# Tuning a minibinder against L-rhamnose mutarotase

The target is L-rhamnose mutarotase from Gammaproteobacteria, an enzyme that interconverts the anomers of the sugar rhamnose. Its site spans a helix and neighbouring strands and loops.

Target sequence: MSQTQQYCLILTLRDDAELIRQYDEYHQAGNVWPEVIKNICESGILDMQIYRHGEILVLLITASELFSFENMALRDRNNPKVVEWEQLMNRFHAVDDMTTTHKKWNVAKNVFDLKQHLISKG

Starting binder, 87 residues: NRNGRPPAEDLSPRERRAQEAIDRNLLRLYDALLRYALRNPSVTREEVRELERDVEEFIRDLREDGYYDIYREMRGIYEDFRRRYYQ

The two are predicted to dock like this:
């Protein structure tokens, strides 16, 4: 089994029931653009899930040990379809109170991992 | 370019397995896209040609980079698609 890395990211949607419904619809199977899925795979992401509770999104990533956020950011900005998809998704993201720009995904801090408490030697 | 698929011979066994996991997902994506094109007349001929170019590039890269098991599997999937689509 290859080693994998896990990440959790948080994002807030606009608190608007219709926009939230549309966000859910865009992410149903068959609605996400194939070029976006291809880019996710090529970035070294092995699995990805988005959970929503109200306007709060939780993104869970399982990534290959070859993955880095830096490489993904480079790929994203050089892929016109990914740029277009991200611009579309910005319509749903809450606005930052201080800058009036759309909020971006933020990496959540891992504050508890049960496995670390069960290992007697690394 | 360091962002491309590294040759398998340049990777440790562990790194090679990590790259193969990535390539397995790409194979699954292309298999799904090829099957969709077979079932849906709304997929235009130009869209099929674009997909074929992408798949052919993937197949060539797998072979050139030494990922022979996935190469053979993807080639089989693509050859089956070609037989069905152009019959």
């Amino acid at each position: 089994m290859s080693q994998t890395q896990q990440y959790c990211l948080i994002l807030t949607l606009r608190d608007d029931a219709e926009l939230i419904r549309q966000y859910d619809e865009y992410h149903q199977a068959g609605n996400v653009w194939p070029e976006v899925i291809k880019n996710i795979c090529e970035s070294g992401i092995l699995d990805m899930q988005i959970y929503r509770h109200g306007e709060i999104l939780v993104l869970l990533i399982t990534a290959s040990e070859l993955f880095s956020f830096e490489n993904m950011a480079l790929r994203d900005r050089n892929n016109p379809k990914v740029v277009e998809w991200e611009q579309l998704m910005n319509r749903f993201h809450a606005v930052d109170d201080m800058t009036t720009t759309h909020k971006k995904w933020n990496v959540a801090k891992n504050v508890f991992d049960l496995k670390q408490h069960l290992i007697s030697k690394g | 370019n360091r962002n491309g698929r590294p040759p398998a011979e340049d990777l440790s066994p562990r790194e090679r397995r990590a790259q193969e996991a990535i390539d397995r997902n790409l194979l699954r994506l292309y298999d799904a896209l090829l099957r969709y094109a077979l079932r849906n007349p709304s997929v235009t001929r130009e869209e099929v040609r674009e997909l074929e170019r992408d798949v052919e590039e993937f197949i060539r890269d797998l072979r050139e980079d030494g990922y022979y098991d996935i190469y053979r599997e993807m080639r089989g999937i693509y050859e089956d698609f070609r037989r069905r689509y152009y019959q």

The binder lays its first helix across the site, from target Glu65 and Leu66, past Leu46, to the target helix bearing Pro34, Ile37, Lys38, Cys41 and Glu42. Every structure and binding verdict here comes from computation, not measurement. Each step makes one or more swaps in the parent sequence, the best design so far, and is compared with it.

## 1. R14F

Is the R14F variant worth pursuing? No, it is predicted to bind worse. Binder Arg14 lies against target Gln3 and Glu65, forming a salt bridge with the latter. Phenylalanine keeps these neighbours and adds target Ser2, but has no charge to offer, and binder Ala18 also loses touch with Glu65. The extra packing apparently cannot replace the charge pair.

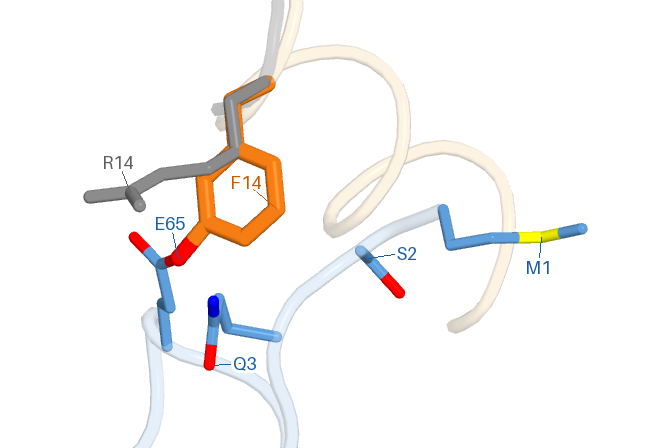
R14F near target Ser2, Gln3 and Glu65, with the old side chain gray, the new one orange and target residues blue. Throughout, dashed lines are the polar contacts of just the one model drawn; the text counts only contacts that most of the models share.

## 2. D54E

Will the target be bound less tightly after D54E? No, about equally tightly, by prediction. Asp54, on the binder's second helix, has no steady target contact, while the longer glutamate forms a salt bridge with target Lys38. Such pairs can gain little when water already stabilizes both charges. The parent sequence stays.

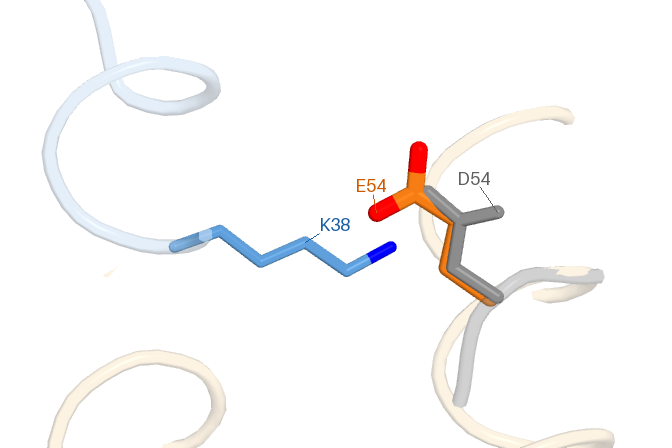
D54E beside target Lys38.

## 3. N25W

Does N25W make a better or a worse binder? A far worse one, in the model. Binder Asn25, midway along the contact helix, hydrogen-bonds to the backbone of target Leu46. With tryptophan, the binder has no reliable placement on the target. A bulky double ring probably cannot stand in for a compact amide so near the target's main chain.

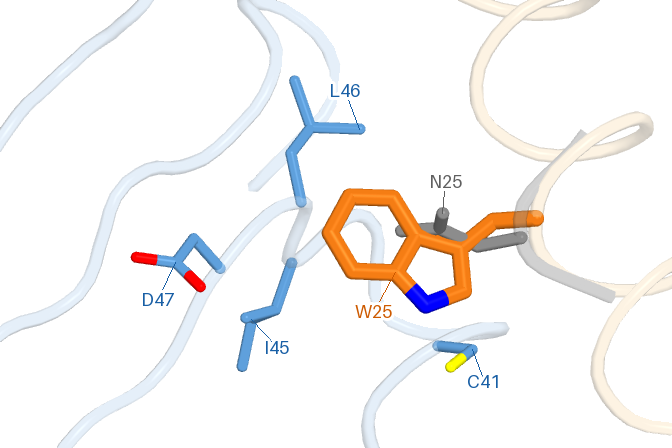
N25W with target Cys41, Ile45, Leu46 and Asp47.

## 4. N25Q

After N25Q, does the binder attach better than before? No, it is predicted to attach less well. Glutamine keeps the hydrogen bond to the backbone of target Leu46 and adds packing against Leu46 and Cys41. The contacts alone do not explain the loss, though the extra methylene may make that bond harder to form comfortably.

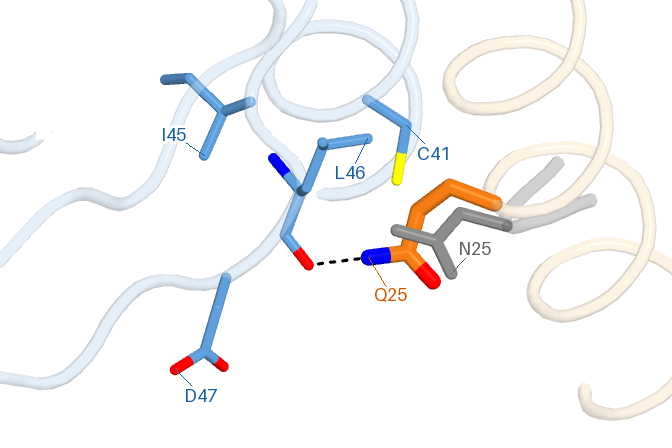
N25Q with target Cys41, Ile45, Leu46 and Asp47.

## 5. N25H

Is N25H worth pursuing? No, its computed binding is far worse. Histidine can make hydrogen bonds, yet putting it in place of binder Asn25, the partner of target Leu46, leaves the complex uncertain. Together, the swaps here suggest that asparagine's size and shape matter as well as its polarity.

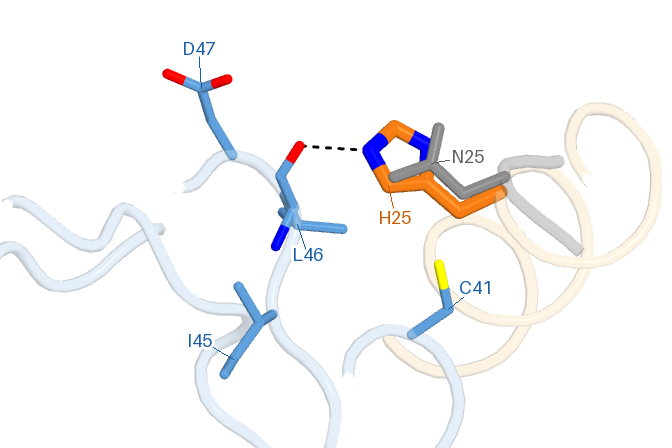
N25H with target Cys41, Ile45, Leu46 and Asp47.

## 6. A18Y, A21S and L33Y

Will the target be bound less tightly after A18Y, A21S and L33Y? Yes, much less tightly, the prediction says. In the parent sequence, Ala18 meets target Glu65 and Leu66, Ala21 meets Leu46, and Leu33 meets Pro34. The variant finds no dependable pose. Crowding by a tyrosine is plausible, but this step cannot say which swap is responsible.

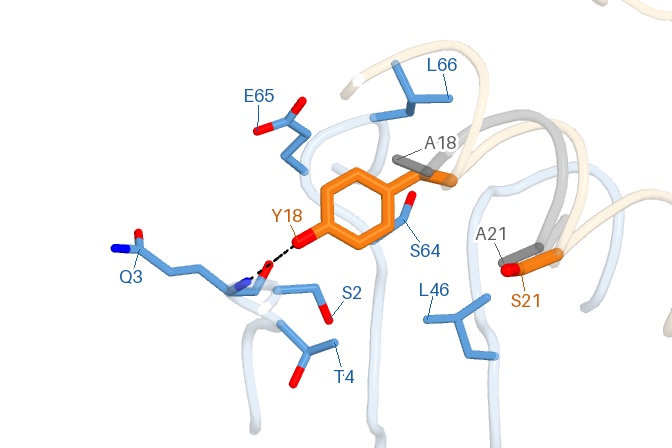
A18Y and A21S near target Leu46, Ser64, Glu65 and Leu66.

## 7. A18L

Does A18L make a better or a worse binder? A far worse one is predicted. Binder Ala18 presents only a methyl group to target Glu65 and Leu66, and with leucine no convincing arrangement emerges. The helix probably sits too close here for a larger side chain, even a hydrophobic one.

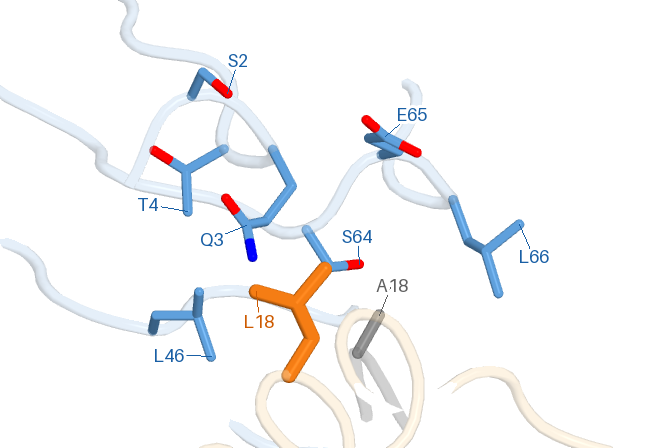
A18L near target Ser64, Glu65 and Leu66.

## 8. L26N

After L26N, does the binder attach better? No, it is expected to attach far less well. Binder Leu26 rests on Lys38, Cys41 and Glu42 of the target helix, and with asparagine the docking becomes uncertain. Even charged residues have nonpolar stems, which leucine likely covers better than a polar amide can.

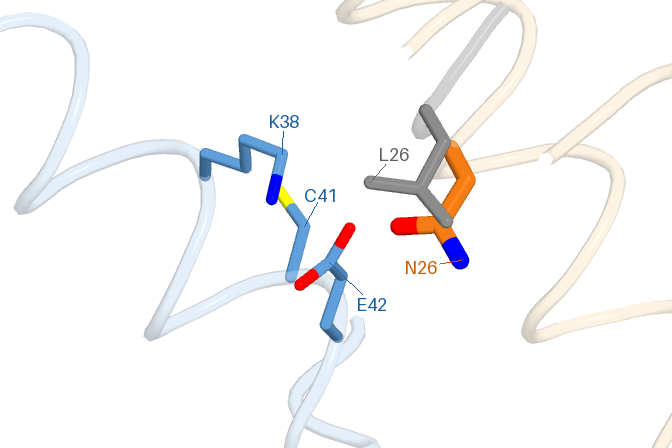
L26N facing target Lys38, Cys41 and Glu42.

## 9. N3Y, I22M and L26G

Is the variant with N3Y, I22M and L26G worth pursuing? No, it is modelled as binding far worse, without a trustworthy pose. In the parent sequence, Asn3 sits in a loop and grazes target Arg75, while Ile22 nestles against Gly44, Ser64 and Leu66. Glycine removes Leu26's side chain from the target helix and tends to destabilize helices. That loss fits step 8, although the other swaps may share the blame.

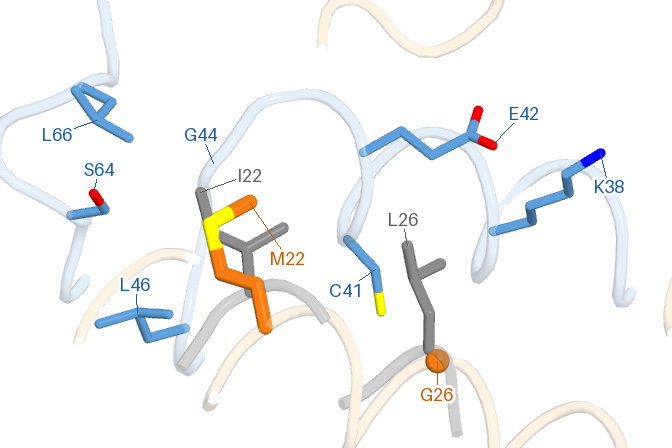
I22M and L26G laid onto the earlier design's pose, near target Lys38, Cys41, Glu42, Gly44, Ser64 and Leu66.

## 10. R14K, I22V and L29M

Will the target be bound less tightly after R14K, I22V and L29M? Yes, predicted binding falls sharply. Binder Lys14 keeps a positive charge but loses target Glu65 and only brushes Gln3. The shorter Val22 holds Gly44 but gives up Ser64 and Leu66. Met29 adds Cys41 to leucine's partners, Ile37 and Lys38. The losses plausibly outweigh that gain, though no swap is isolated.

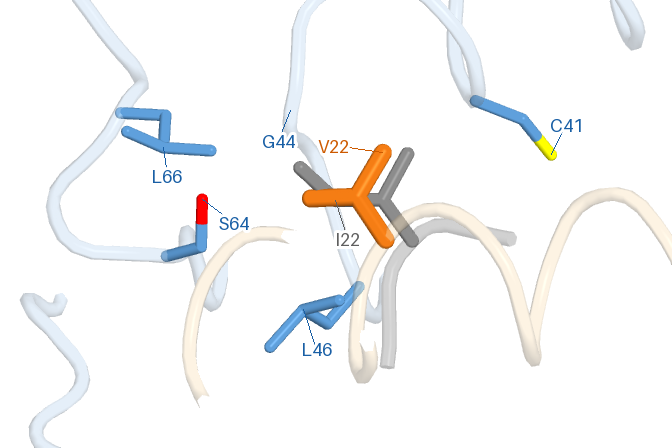
I22V near target Gly44, Ser64 and Leu66.

## 11. A21E

Does A21E make a better or a worse binder? A better one, by computation. Binder Ala21 touches only target Leu46. Glutamate keeps that contact and extends far enough to hydrogen-bond with target Ser2, which likely adds an anchor near the start of the target chain. This variant becomes the parent sequence.

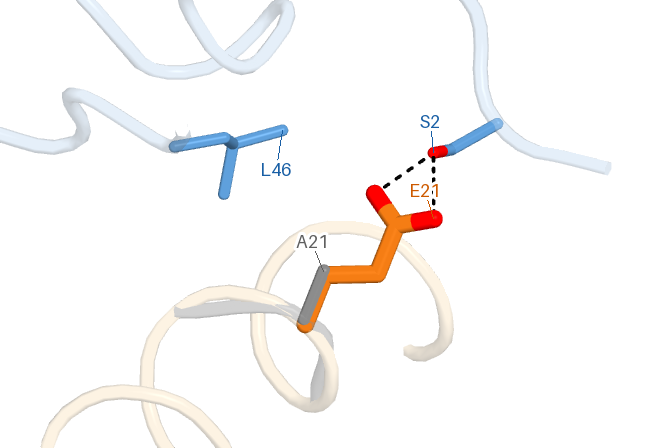
A21E with target Ser2 and Leu46.

## 12. A18V

After A18V, does the binder attach better? No, it is predicted to attach less well. Valine keeps alanine's contact with target Leu66 but loses Glu65. Elsewhere, binder Arg14 stops packing against Glu65, Gln19 leaves Leu66, and Ile22 leaves Ser64. The branched side chain seems to prop the helix away from the target.

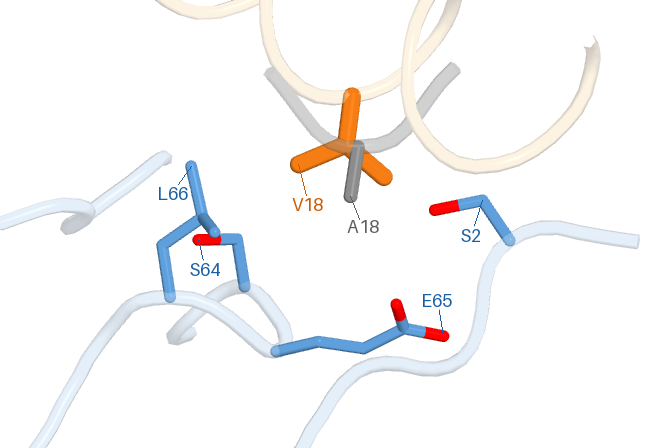
A18V near target Ser64, Glu65 and Leu66.

## 13. A18I

Is A18I worth pursuing? No, its modelled binding is worse. Isoleucine touches target Ser64 and Glu65, where alanine touches Glu65 and Leu66. Binder Arg14 again loses its packing against Glu65, and Ile22 loses Ser64 and Leu66. Every enlargement tried at position 18 fits the idea that a small residue lets its neighbours settle.

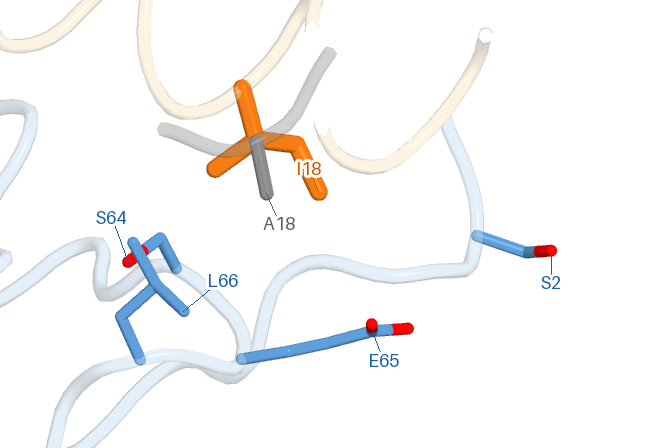
A18I near target Ser64, Glu65 and Leu66.

## 14. L29F

Will the target be bound less tightly after L29F? No, more tightly, according to the prediction. Binder Leu29 lies on target Ile37 and Lys38. Phenylalanine keeps both and also reaches Pro34, so its broad ring probably covers this patch of the target helix more fully. L29F joins A21E in the parent sequence.

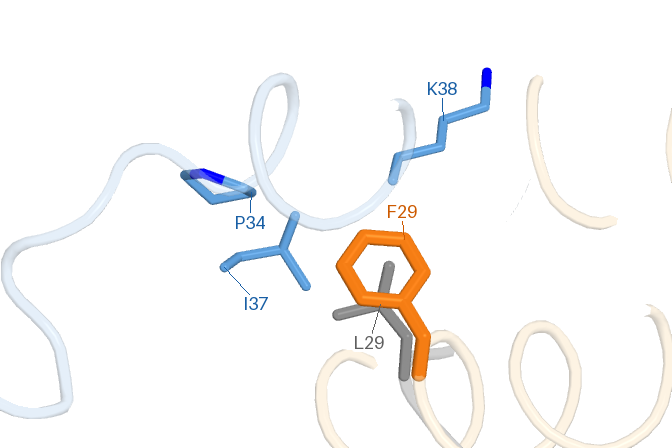
L29F against target Pro34, Ile37 and Lys38.

## 15. F29V

Does F29V make a better or a worse binder? A worse one, as computed. Valine keeps target Lys38 but loses Pro34 and Ile37. Binder Tyr30 now touches Lys38 and Asp54 forms a salt bridge with it, while Ala18 slips off Glu65 and Ile22 off Ser64. The gains apparently cannot offset the lost coverage.

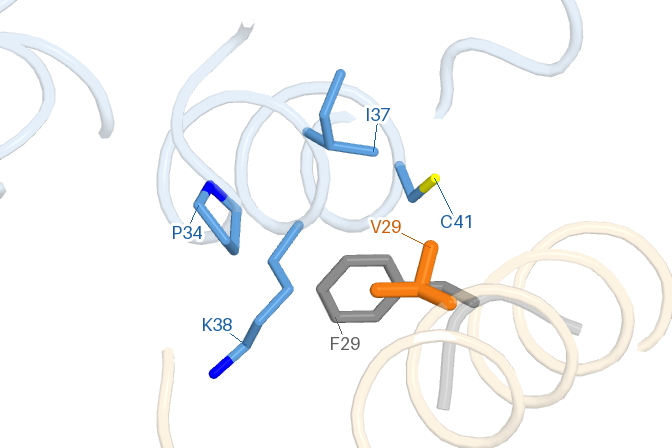
F29V with target Pro34, Ile37, Lys38 and Cys41.

## 16. E15K, E21K and N25H

After E15K, E21K and N25H, does the binder attach better? No, it is predicted to attach far less well. In the parent sequence, Glu21 now hydrogen-bonds to both the side chain and backbone of target Ser2; lysine gives this up and rests on Leu46. Binder Lys15 touches Leu66, as Glu15 does, and His25 keeps the backbone bond to Leu46. Since N25H alone fares badly in step 5, the lysines' share of the loss is unclear.

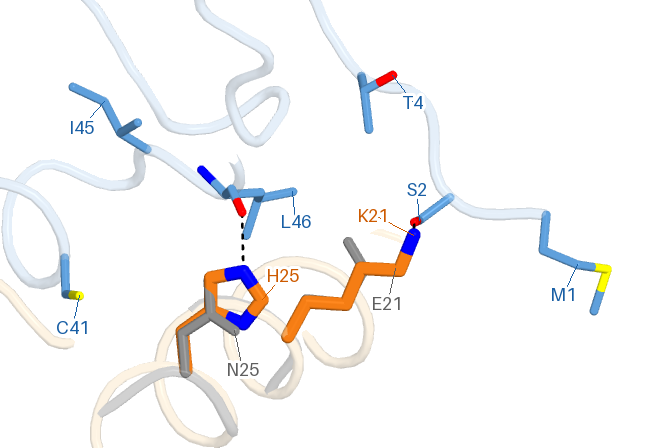
E21K and N25H near target Ser2, Cys41 and Leu46.

## 17. E21M

Is E21M worth pursuing? No, it is expected to bind worse. Methionine at binder position 21 lies against target Ser2 and Leu46 but makes none of glutamate's hydrogen bonds. Because the side chains are similar in length, glutamate's advantage probably comes from its polar tip.

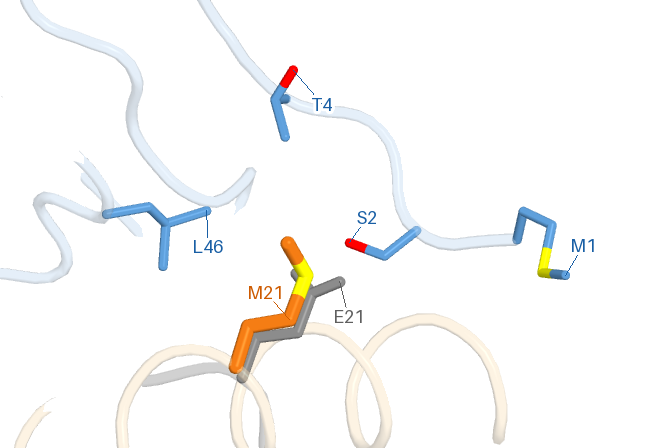
E21M near target Met1, Ser2 and Leu46.

## 18. E15Q, L33E and D61F

Will the target be bound less tightly after E15Q, L33E and D61F? No, the prediction is much tighter binding. Binder Gln15 keeps its contact with target Leu66 while shedding a negative charge, perhaps easing repulsion from nearby Glu65. Glu33 settles against target Pro34, which Leu33 by now only skims. Position 61, on the second helix, has no steady target contact before or after, but binder Asp54 gains a salt bridge with Lys38. These modest changes do not fully explain so large a gain, and no single swap can be credited. All three are kept.

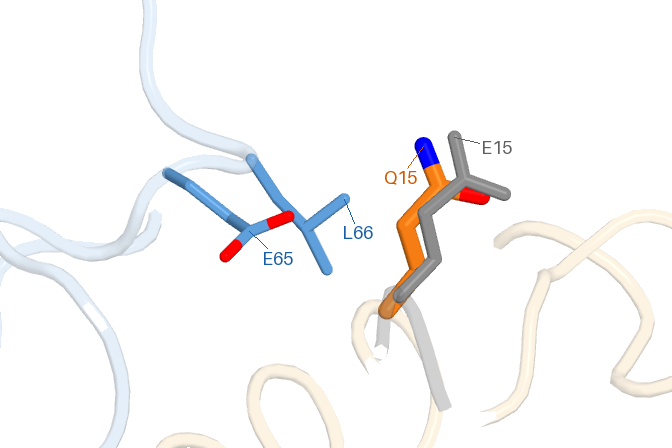
E15Q beside target Glu65 and Leu66.

## What the target wants

The best design carries E15Q, A21E, L29F, L33E and D61F. It has a confidently modelled interface and is predicted to bind far better than the start.

Final sequence: NRNGRPPAEDLSPRQRRAQEEIDRNLLRFYDAELRYALRNPSVTREEVRELERDVEEFIRFLREDGYYDIYREMRGIYEDFRRRYYQ

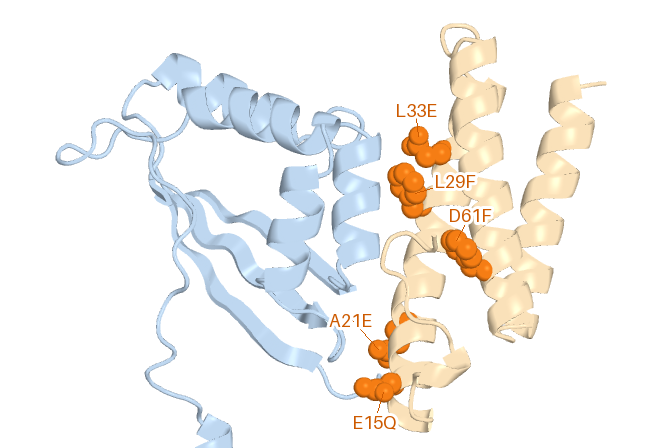
The final complex, with the target pale blue, the binder pale orange and side chains that differ from the start as orange spheres.

The predictions favor one helix carrying most of the interface. At one end, they favor binder Arg14 paired with target Glu65, and a small Ala18 that lets Ile22 reach Gly44, Ser64 and Leu66. In the middle, they favor hydrogen bonders of the right reach: Glu21 for target Ser2, and Asn25 for the backbone of Leu46. Along the target helix they favor hydrophobic cover, with Leu26 on Cys41 and Glu42, and Phe29 on Pro34, Ile37 and Lys38. Gln15, Glu33 and Phe61 are supported only as a set.

They disfavor trading Arg14's charge for a ring, enlarging positions 18 or 25, losing the hydrogen bonds at 21, putting a small polar residue at 26, and shrinking 29. An added contact, even a salt bridge to target Lys38, does not by itself ensure better predicted binding.